# Recognition of a bacterial dihydrofolate reductase by a helical minibinder

A tryptophan on a helix of the target, a bacterial dihydrofolate reductase, lay at the center of this binding site. Aliphatic side chains adjoined it, and loops on either side offered charged groups and backbone hydrogen-bonding partners. A 74-residue minibinder covered this surface, mainly with its second and fourth helices.

Target sequence: MKISLIAAVAQNGVIGRNNDLPWHLPDDIAFFKHKIRDQVAIMGRKSLEAQRGILPSLVNIAISRNYSYKVSNAIVVHDFKEAIEIAAKWTNEEIFVIGGAEIYNLAMPIATTLYLTEIHKEYEGDSYFPQFDRSNWKEFSRQNHPSDEQHEVAFDYVSYEHL

Starting binder sequence: MSRAEERRRKFEELREEYPDPVERFQAVNQYVIDLINGEGVPFPDLDRYFEDPNLFRELFQEARAAFREEEEAQ

Predicted starting complex, target first:
């Protein structure tokens, strides 16, 4: 079973600011949506609510400590262990963790794969991707996306596998 | 009949009602959401409603196959 964290991360570790992204990278958004469209996704309540419109994933699992929290577009669970257990009912191949920072931190000890969009700039933000010991991870893919008319900054799509 | 037996029958009805794999998956997934979020069915109790332990995986894989076929056709 692959447990895959997917995130876009600035050079200084920022992943968000005020429940939004501090950058505008439309090709990365399209890449993210395409990556999870046929998958099981685990996220925190705040990340679910920050997603305006319909999430492209087939199964959406939201974690909330509020036992009265209910939505019509996600299965609500109350801790990360429950999220993994219910996700495993749908698939034995790959489960995606899509944020936010607290959920990435909970997932990191069992993560098998990181799909990181590494952005070639520092951004001011209030949410950070967890630090991880890179000596425990092997990079197995890297694809550069240059800056262009719609992307003022370059970035790499990078994949890591836990050793 | 029991509540669990009624729910198992509902799953079978949804599987048969929707010939399109994505629509079928969405209907079953929505029913799971309704059971957990709306009726308060605990996650461990969901197994009582399935005679096939691979039911969710089969439905999920069918829907994913349909997405991949759509992509290849574009």
């Amino acid at each position: 079973m692959k447990i895959s964290l997917i995130a876009a991360v600035a050079q200084n570790g920022v992943i968000g600011r005020n429940n939004d992204l501090p950058w505008h990278l439309p090709d990365d958004i399209a890449f993210f949506k395409h990556k999870i469209r046929d998958q099981v996704a685990i996220m925190g309540r705040k990340s679910l609510e920050a997603q305006r419109g319909i999430l492209p994933s087939l199964v959406n699992i939201a974690i909330s400590r509020n036992y009265s929290y209910k939505v019509s577009n996600a299965i609500v669970v109350h801790d990360f262990k429950e999220a993994i257990e219910i996700a495993a009912k749908w698939t034995n191949e790959e489960i995606f963790v899509i944020g936010g920072a607290e959920i990435y931190n909970l997932a990191m000890p069992i993560a098998t794969t990181l799909y990181l969009t590494e952005i070639h700039k520092e951004y001011e933000g209030d949410s950070y991707f967890p630090q991880f010991d890179r000596s425990n991870w092997k990079e197995f893919s890297r694809q550069n996306h240059p800056s262009d008319e719609q992307h003022e900054v370059a970035f790499d799509y990078v994949s890591y596998e836990h050793l | 009949m029991s509540r669990a037996e009624e729910r198992r029958r509902k799953f079978e009805e949804l599987r048969e009602e929707y010939p399109d794999p994505v629509e079928r998956f969405q209907a079953v997934n929505q029913y799971v959401i309704d059971l957990i979020n709306g009726e308060g069915v605990p996650f461990p109790d969901l197994d009582r409603y399935f005679e096939d332990p691979n039911l969710f995986r089969e439905l999920f894989q069918e829907a994913r196959a349909a997405f991949r076929e759509e992509e290849e056709a574009q």

All structures and outcomes described here were computational predictions, not experimental measurements. Each variant carried one substitution in the binder and was compared with the parent, the best design up to that point.

## 1. N to V at position 37

In the binder's second helix, N37 hydrogen-bonded to the backbone of target V71, A74 and V76, rested against V76, and bonded to K70 through its own backbone. The valine variant ranked far below the parent and was set aside. It could not be placed on the target with confidence, probably because a valine side chain cannot form the amide's hydrogen bonds.

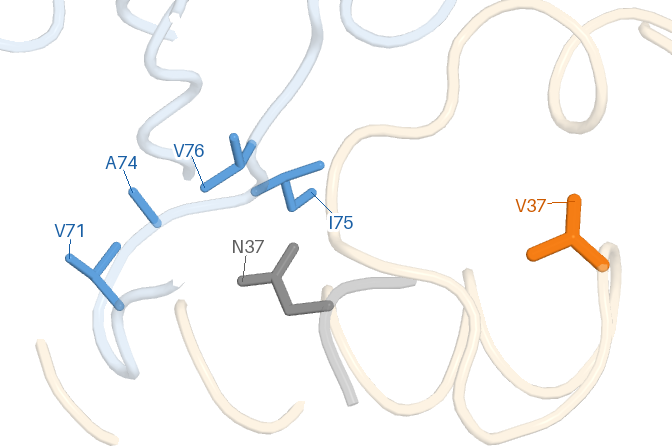
N to V at position 37, overlaid on the parent's pose, with the old side chain in gray, the new one in orange and target V71, A74, I75 and V76 in blue. Throughout, dashed lines are the polar contacts of just the one model drawn; only those that persist from model to model count as bonds in the text.

## 2. F to N at position 60

F60, in the binder's fourth helix, lay among target D38, Q39, V40, L58, V59, T91 and the central tryptophan, W90. The calculation strongly disfavored asparagine. No reliable binding geometry emerged; a small polar amide was presumably a poor filling for this largely hydrophobic patch.

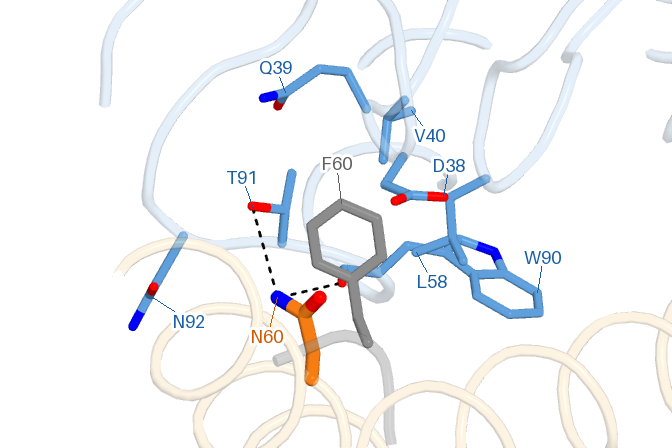
F to N at position 60, with target residues including V40, L58 and W90.

## 3. R to M at position 64

Binder R64 formed salt bridges with target D38 and E93, and also leaned on D38 and hydrogen-bonded to its backbone. With methionine, the design scored far below the parent. Its placement was uncertain. Methionine retains much of arginine's length, so the missing positive charge beside these acidic residues was the likely cause.

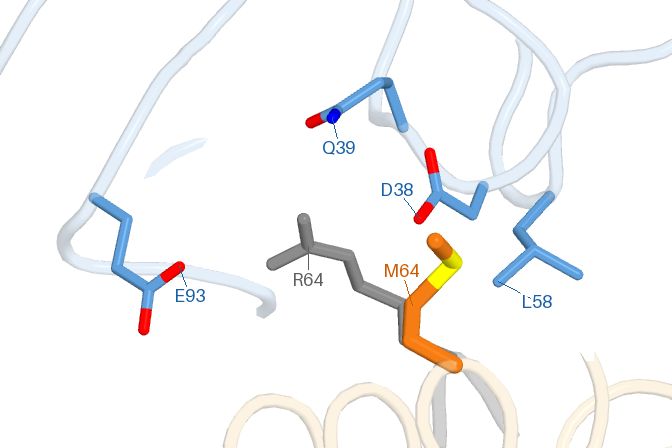
R to M at position 64, overlaid on the parent's pose, with target D38, Q39, L58 and E93.

## 4. R to W at position 57

Binder R57 lay along target W90 and N92 and donated a hydrogen bond to the backbone of A88. This variant underperformed in silico by a wide margin. The modelled complex was too uncertain to interpret, but a broad, rigid indole may not have fitted against the end of the target helix.

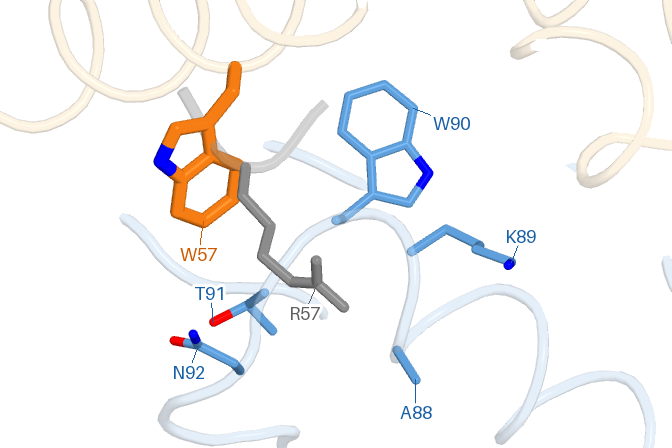
R to W at position 57, with target A88 through N92.

## 5. G to F at position 38

G38, in the binder's second helix, had no persistent contact with the target. Phenylalanine ranked far higher, and this variant became the parent. The ring settled against the target loop at K70, V71 and S72, while binder E71 lost a hydrogen bond to target H34. The added packing may have helped, but so may the simple removal of glycine, whose flexibility tends to weaken helices, from beside binder N37.

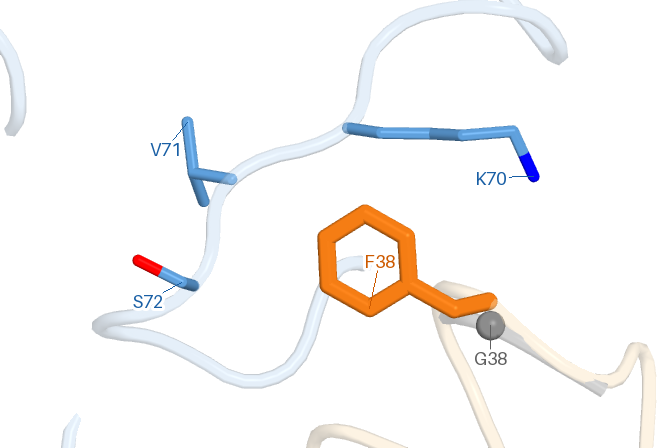
G to F at position 38, with target K70, V71 and S72.

## 6. F to L at position 56

From the binder's fourth helix, F56 pressed against target K89 and W90. The leucine variant scored above the parent, and the substitution was carried forward. L56 touched the same residues, and binder F43 gained a contact with target E82. The smaller hydrophobic side chain may have let its neighbors settle more closely against the target helix.

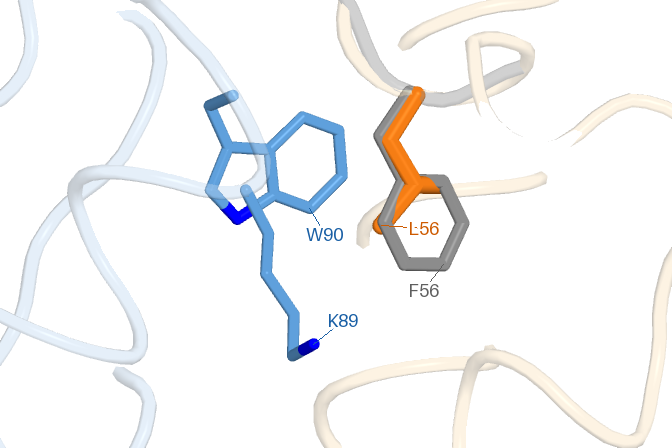
F to L at position 56, with target K89 and W90.

## 7. N to F at position 37

In the new parent, binder N37 still bonded to the backbone of target V71, A74 and V76. Phenylalanine was heavily disfavored by the calculation. It yielded no dependable model of the complex, plausibly because the ring added bulk while leaving those backbone groups without a partner.

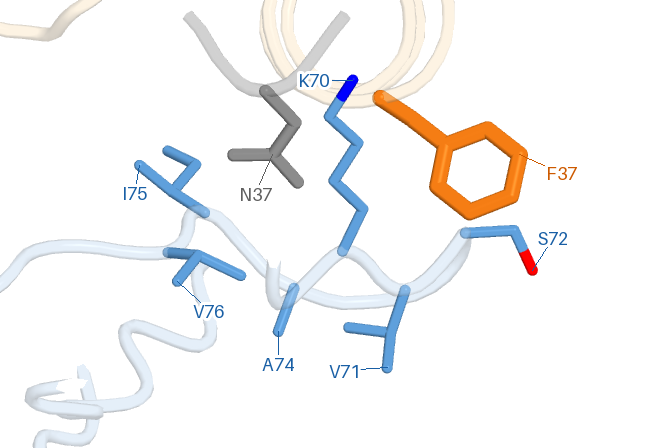
N to F at position 37, with target residues including V71, A74 and V76.

## 8. F to Y at position 60

The ring of binder F60 was surrounded by target Q39, V40, L58, V59, W90 and T91. Tyrosine ranked level with the parent, so F60 stayed. Y60 added a hydrogen bond to the backbone of target D38 and kept the packing except at V59. Aromatic filling appeared to be what mattered, with no net benefit from the hydroxyl.

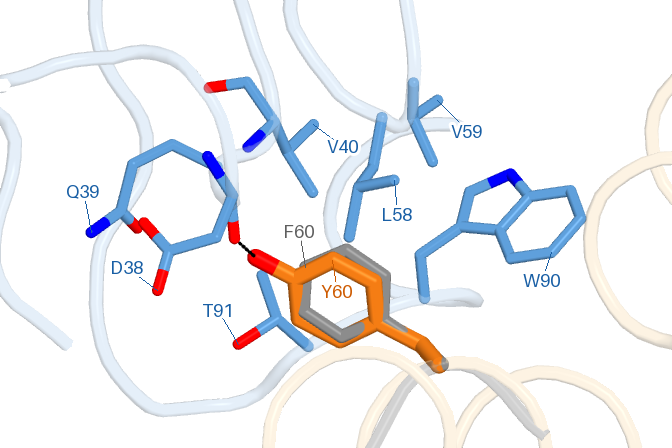
F to Y at position 60, with target residues including D38, V40, L58, V59 and W90.

## 9. F to Y at position 38

Binder F38 rested on target K70, V71 and S72. The calculation showed no clear preference between the rings, and phenylalanine was retained. Tyrosine preserved the packing and added hydrogen bonds to the backbone of target V71 and S72. Those bonds may only have repaid the cost of displacing water.

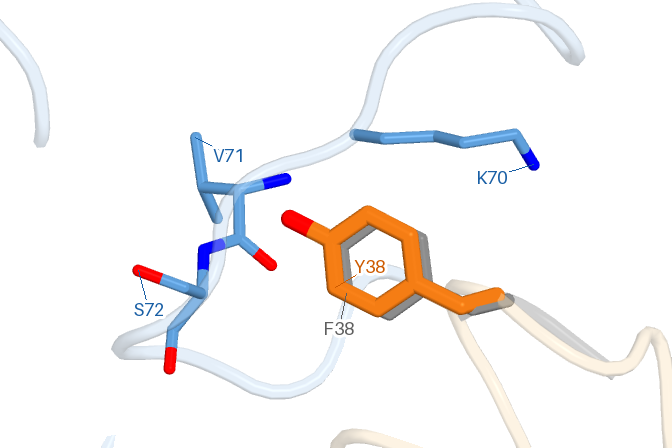
F to Y at position 38, with target K70, V71 and S72.

## 10. R to L at position 68

In the parent, R68 of the fourth helix formed a salt bridge with target D38. Leucine left the ranking essentially unchanged and was not adopted. It made no lasting target contact, while a backbone-to-backbone hydrogen bond appeared between binder R57 and target K89. The lost bridge seemed dispensable, perhaps because binder R64 already paired with the same aspartate.

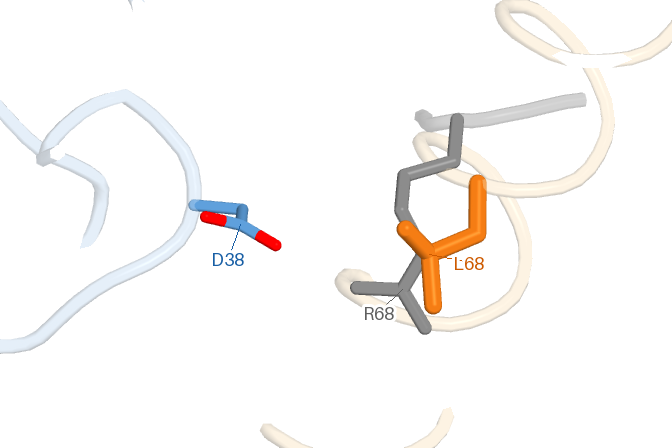
R to L at position 68, with target D38.

## 11. N to E at position 37

The amide of binder N37 engaged the target backbone at V71, A74 and V76. Glutamate scored far below the parent. E37 touched target K70 and formed a salt bridge with it, but the original hydrogen bonds vanished. Binder Q30 also lost its bond to target S72, and binder I33 its contacts with target S72 and N73. A longer side chain unable to donate hydrogen bonds probably disturbed the fit along this loop.

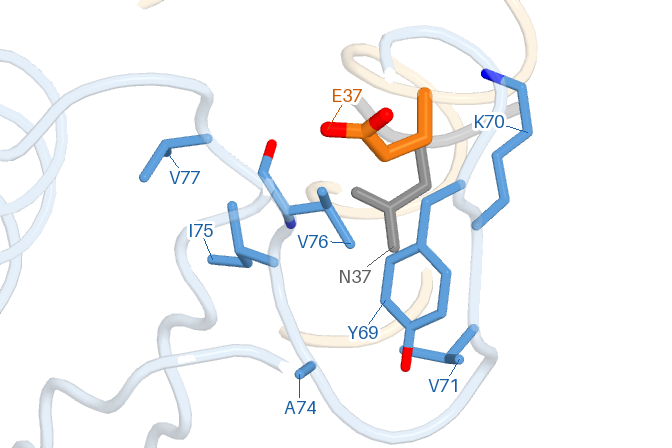
N to E at position 37, with target residues including K70, V71, A74 and V76.

## 12. R to K at position 64

Binder R64 bridged target D38 and E93 and bonded to the D38 backbone. Lysine performed about as well in silico, and the parent was kept. K64 still touched target D38 but retained a salt bridge only with E93. Set beside the methionine result, this suggested that a positive charge within reach of E93 mattered more than arginine's additional bonds.

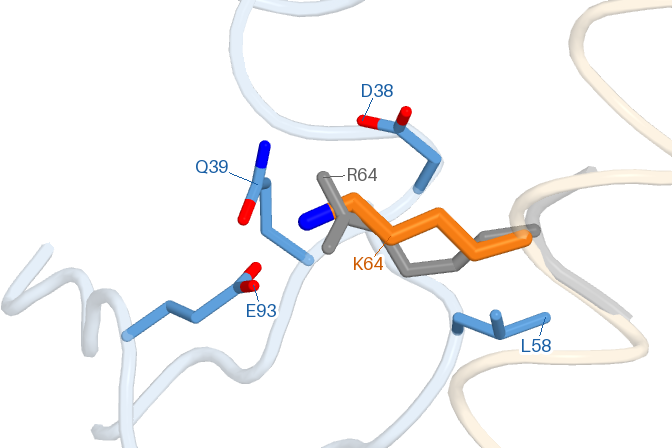
R to K at position 64, with target D38, Q39, L58 and E93.

## 13. F to R at position 38

The ring of binder F38 covered the target loop from K70 to S72. The arginine variant ranked alongside the parent without replacing it. R38 held no stable contact with the target, so contacts did not explain the result. The earlier gain here may have owed more to replacing glycine in a helix than to aromatic packing.

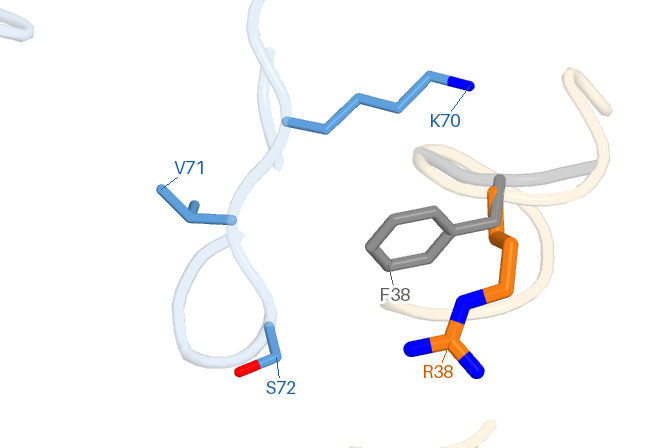
F to R at position 38, with target K70, V71 and S72.

## 14. R to S at position 57

Binder R57 contacted target W90 and N92 and bonded to the backbone of A88. Serine scored on a par with arginine, which remained in place. The former contacts gave way to a hydrogen bond between the backbones of binder S57 and target K89. Since arginine's contacts were expendable, tryptophan's poor showing more likely reflected its bulk.

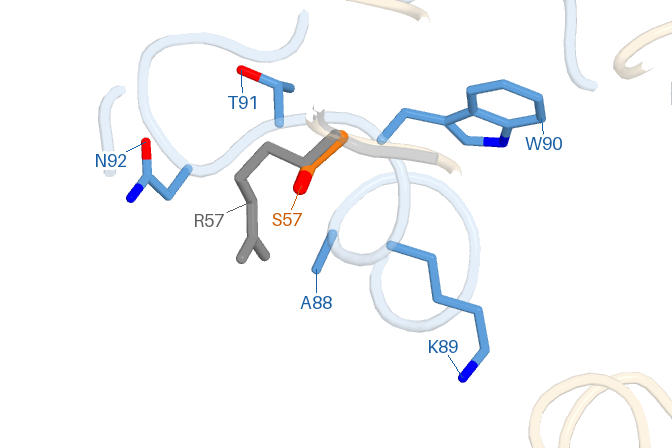
R to S at position 57, with target A88 through N92.

## 15. N to K at position 37

Binder N37 sat against target V76, hydrogen-bonded to the backbone there and at V71 and A74. Lysine ranked much lower than the parent. No trustworthy arrangement of the complex was found. Although lysine can donate hydrogen bonds, it was probably too long, and it lacks the amide's pairing of donor and acceptor.

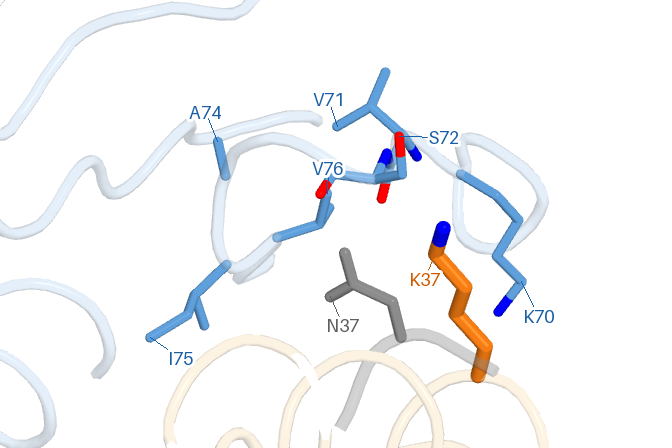
N to K at position 37, overlaid on the parent's pose, with target residues including K70, V71, A74 and V76.

## 16. N to M at position 29

N29, in the binder's second helix, touched target W90. Methionine was neither favored nor disfavored by the calculation and was not carried forward. It kept the W90 contact and also reached target V59 and I75. The cost of ordering a flexible side chain may have offset the wider hydrophobic contact.

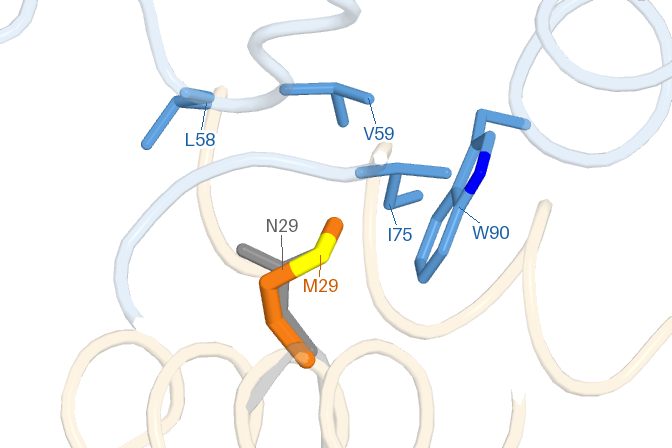
N to M at position 29, with target L58, V59, I75 and W90.

## 17. F to R at position 67

F67, in the binder's fourth helix, lay against target R37 and D38. The arginine variant outperformed the parent in silico and took its place. R67 packed against target D38 and formed a salt bridge with it, while binder R64 gave up its own bridge to D38 and kept the one to E93. A cation probably suited the aspartate better than a nonpolar ring had, and each arginine now had its own acidic partner.

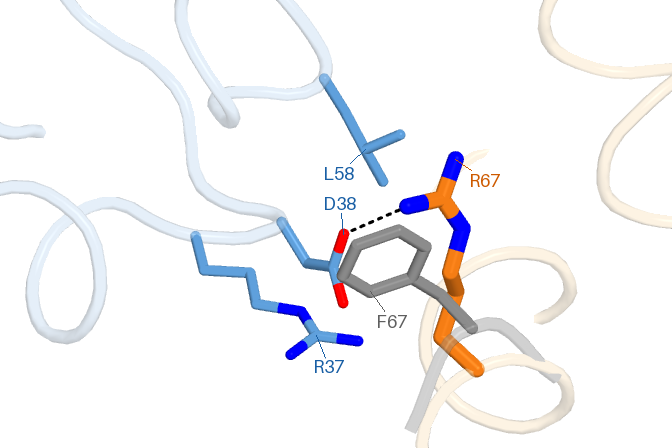
F to R at position 67, with target R37, D38 and L58.

## 18. E to R at position 16

E16, in the binder's first helix, made no sustained contact with the target. The charge reversal scored about the same as the parent and was not kept. R16 likewise did not engage the target, and was presumably too distant to matter.

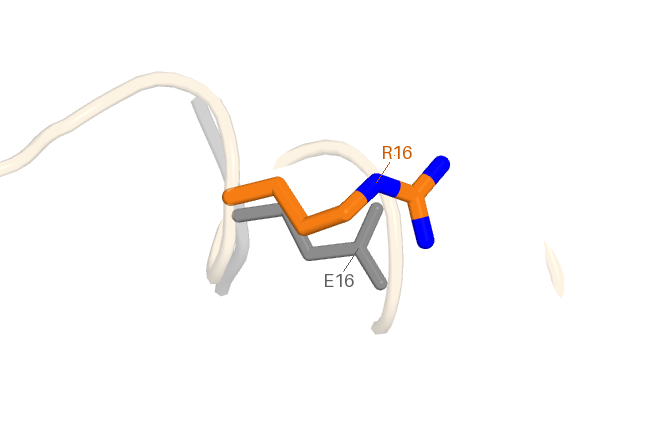
E to R at position 16, with no target residue near enough to be drawn.

## What the predictions favored

The best design combined G to F at position 38, F to L at position 56 and F to R at position 67. It ranked far above the starting design, and its interface was predicted with confidence.

Final binder sequence: MSRAEERRRKFEELREEYPDPVERFQAVNQYVIDLINFEGVPFPDLDRYFEDPNLLRELFQEARAARREEEEAQ

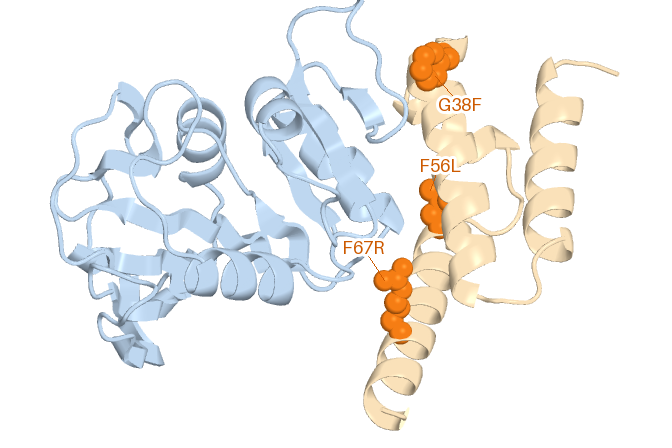
The whole final complex, with the target in pale blue, the binder in pale orange and the side chains that differ from the start as orange spheres.

At the center of the site, the predictions favored hydrophobic cover for target W90 and its neighbors: phenylalanine or tyrosine at binder position 60, and leucine over phenylalanine at 56. Binder F25, V32, I33, I36 and F43 extended this packing, although none was varied.

Along the target backbone from V71 to V76, they favored asparagine at binder position 37 over every alternative tried. At neighboring position 38, phenylalanine ranked far above glycine, and tyrosine or arginine served about as well. Facing target E93 and D38, the preference was for positive charge, with arginine or lysine at binder position 64 and arginine at 67.

The choices to avoid, by these calculations, were replacing the binder's amide at 37, glycine at 38, a bulky indole at 57, a small polar residue at 60 and loss of the charge at 64. Extra contacts alone, such as those from methionine at 29 or a tyrosine hydroxyl at 38 or 60, brought no predicted gain in binding.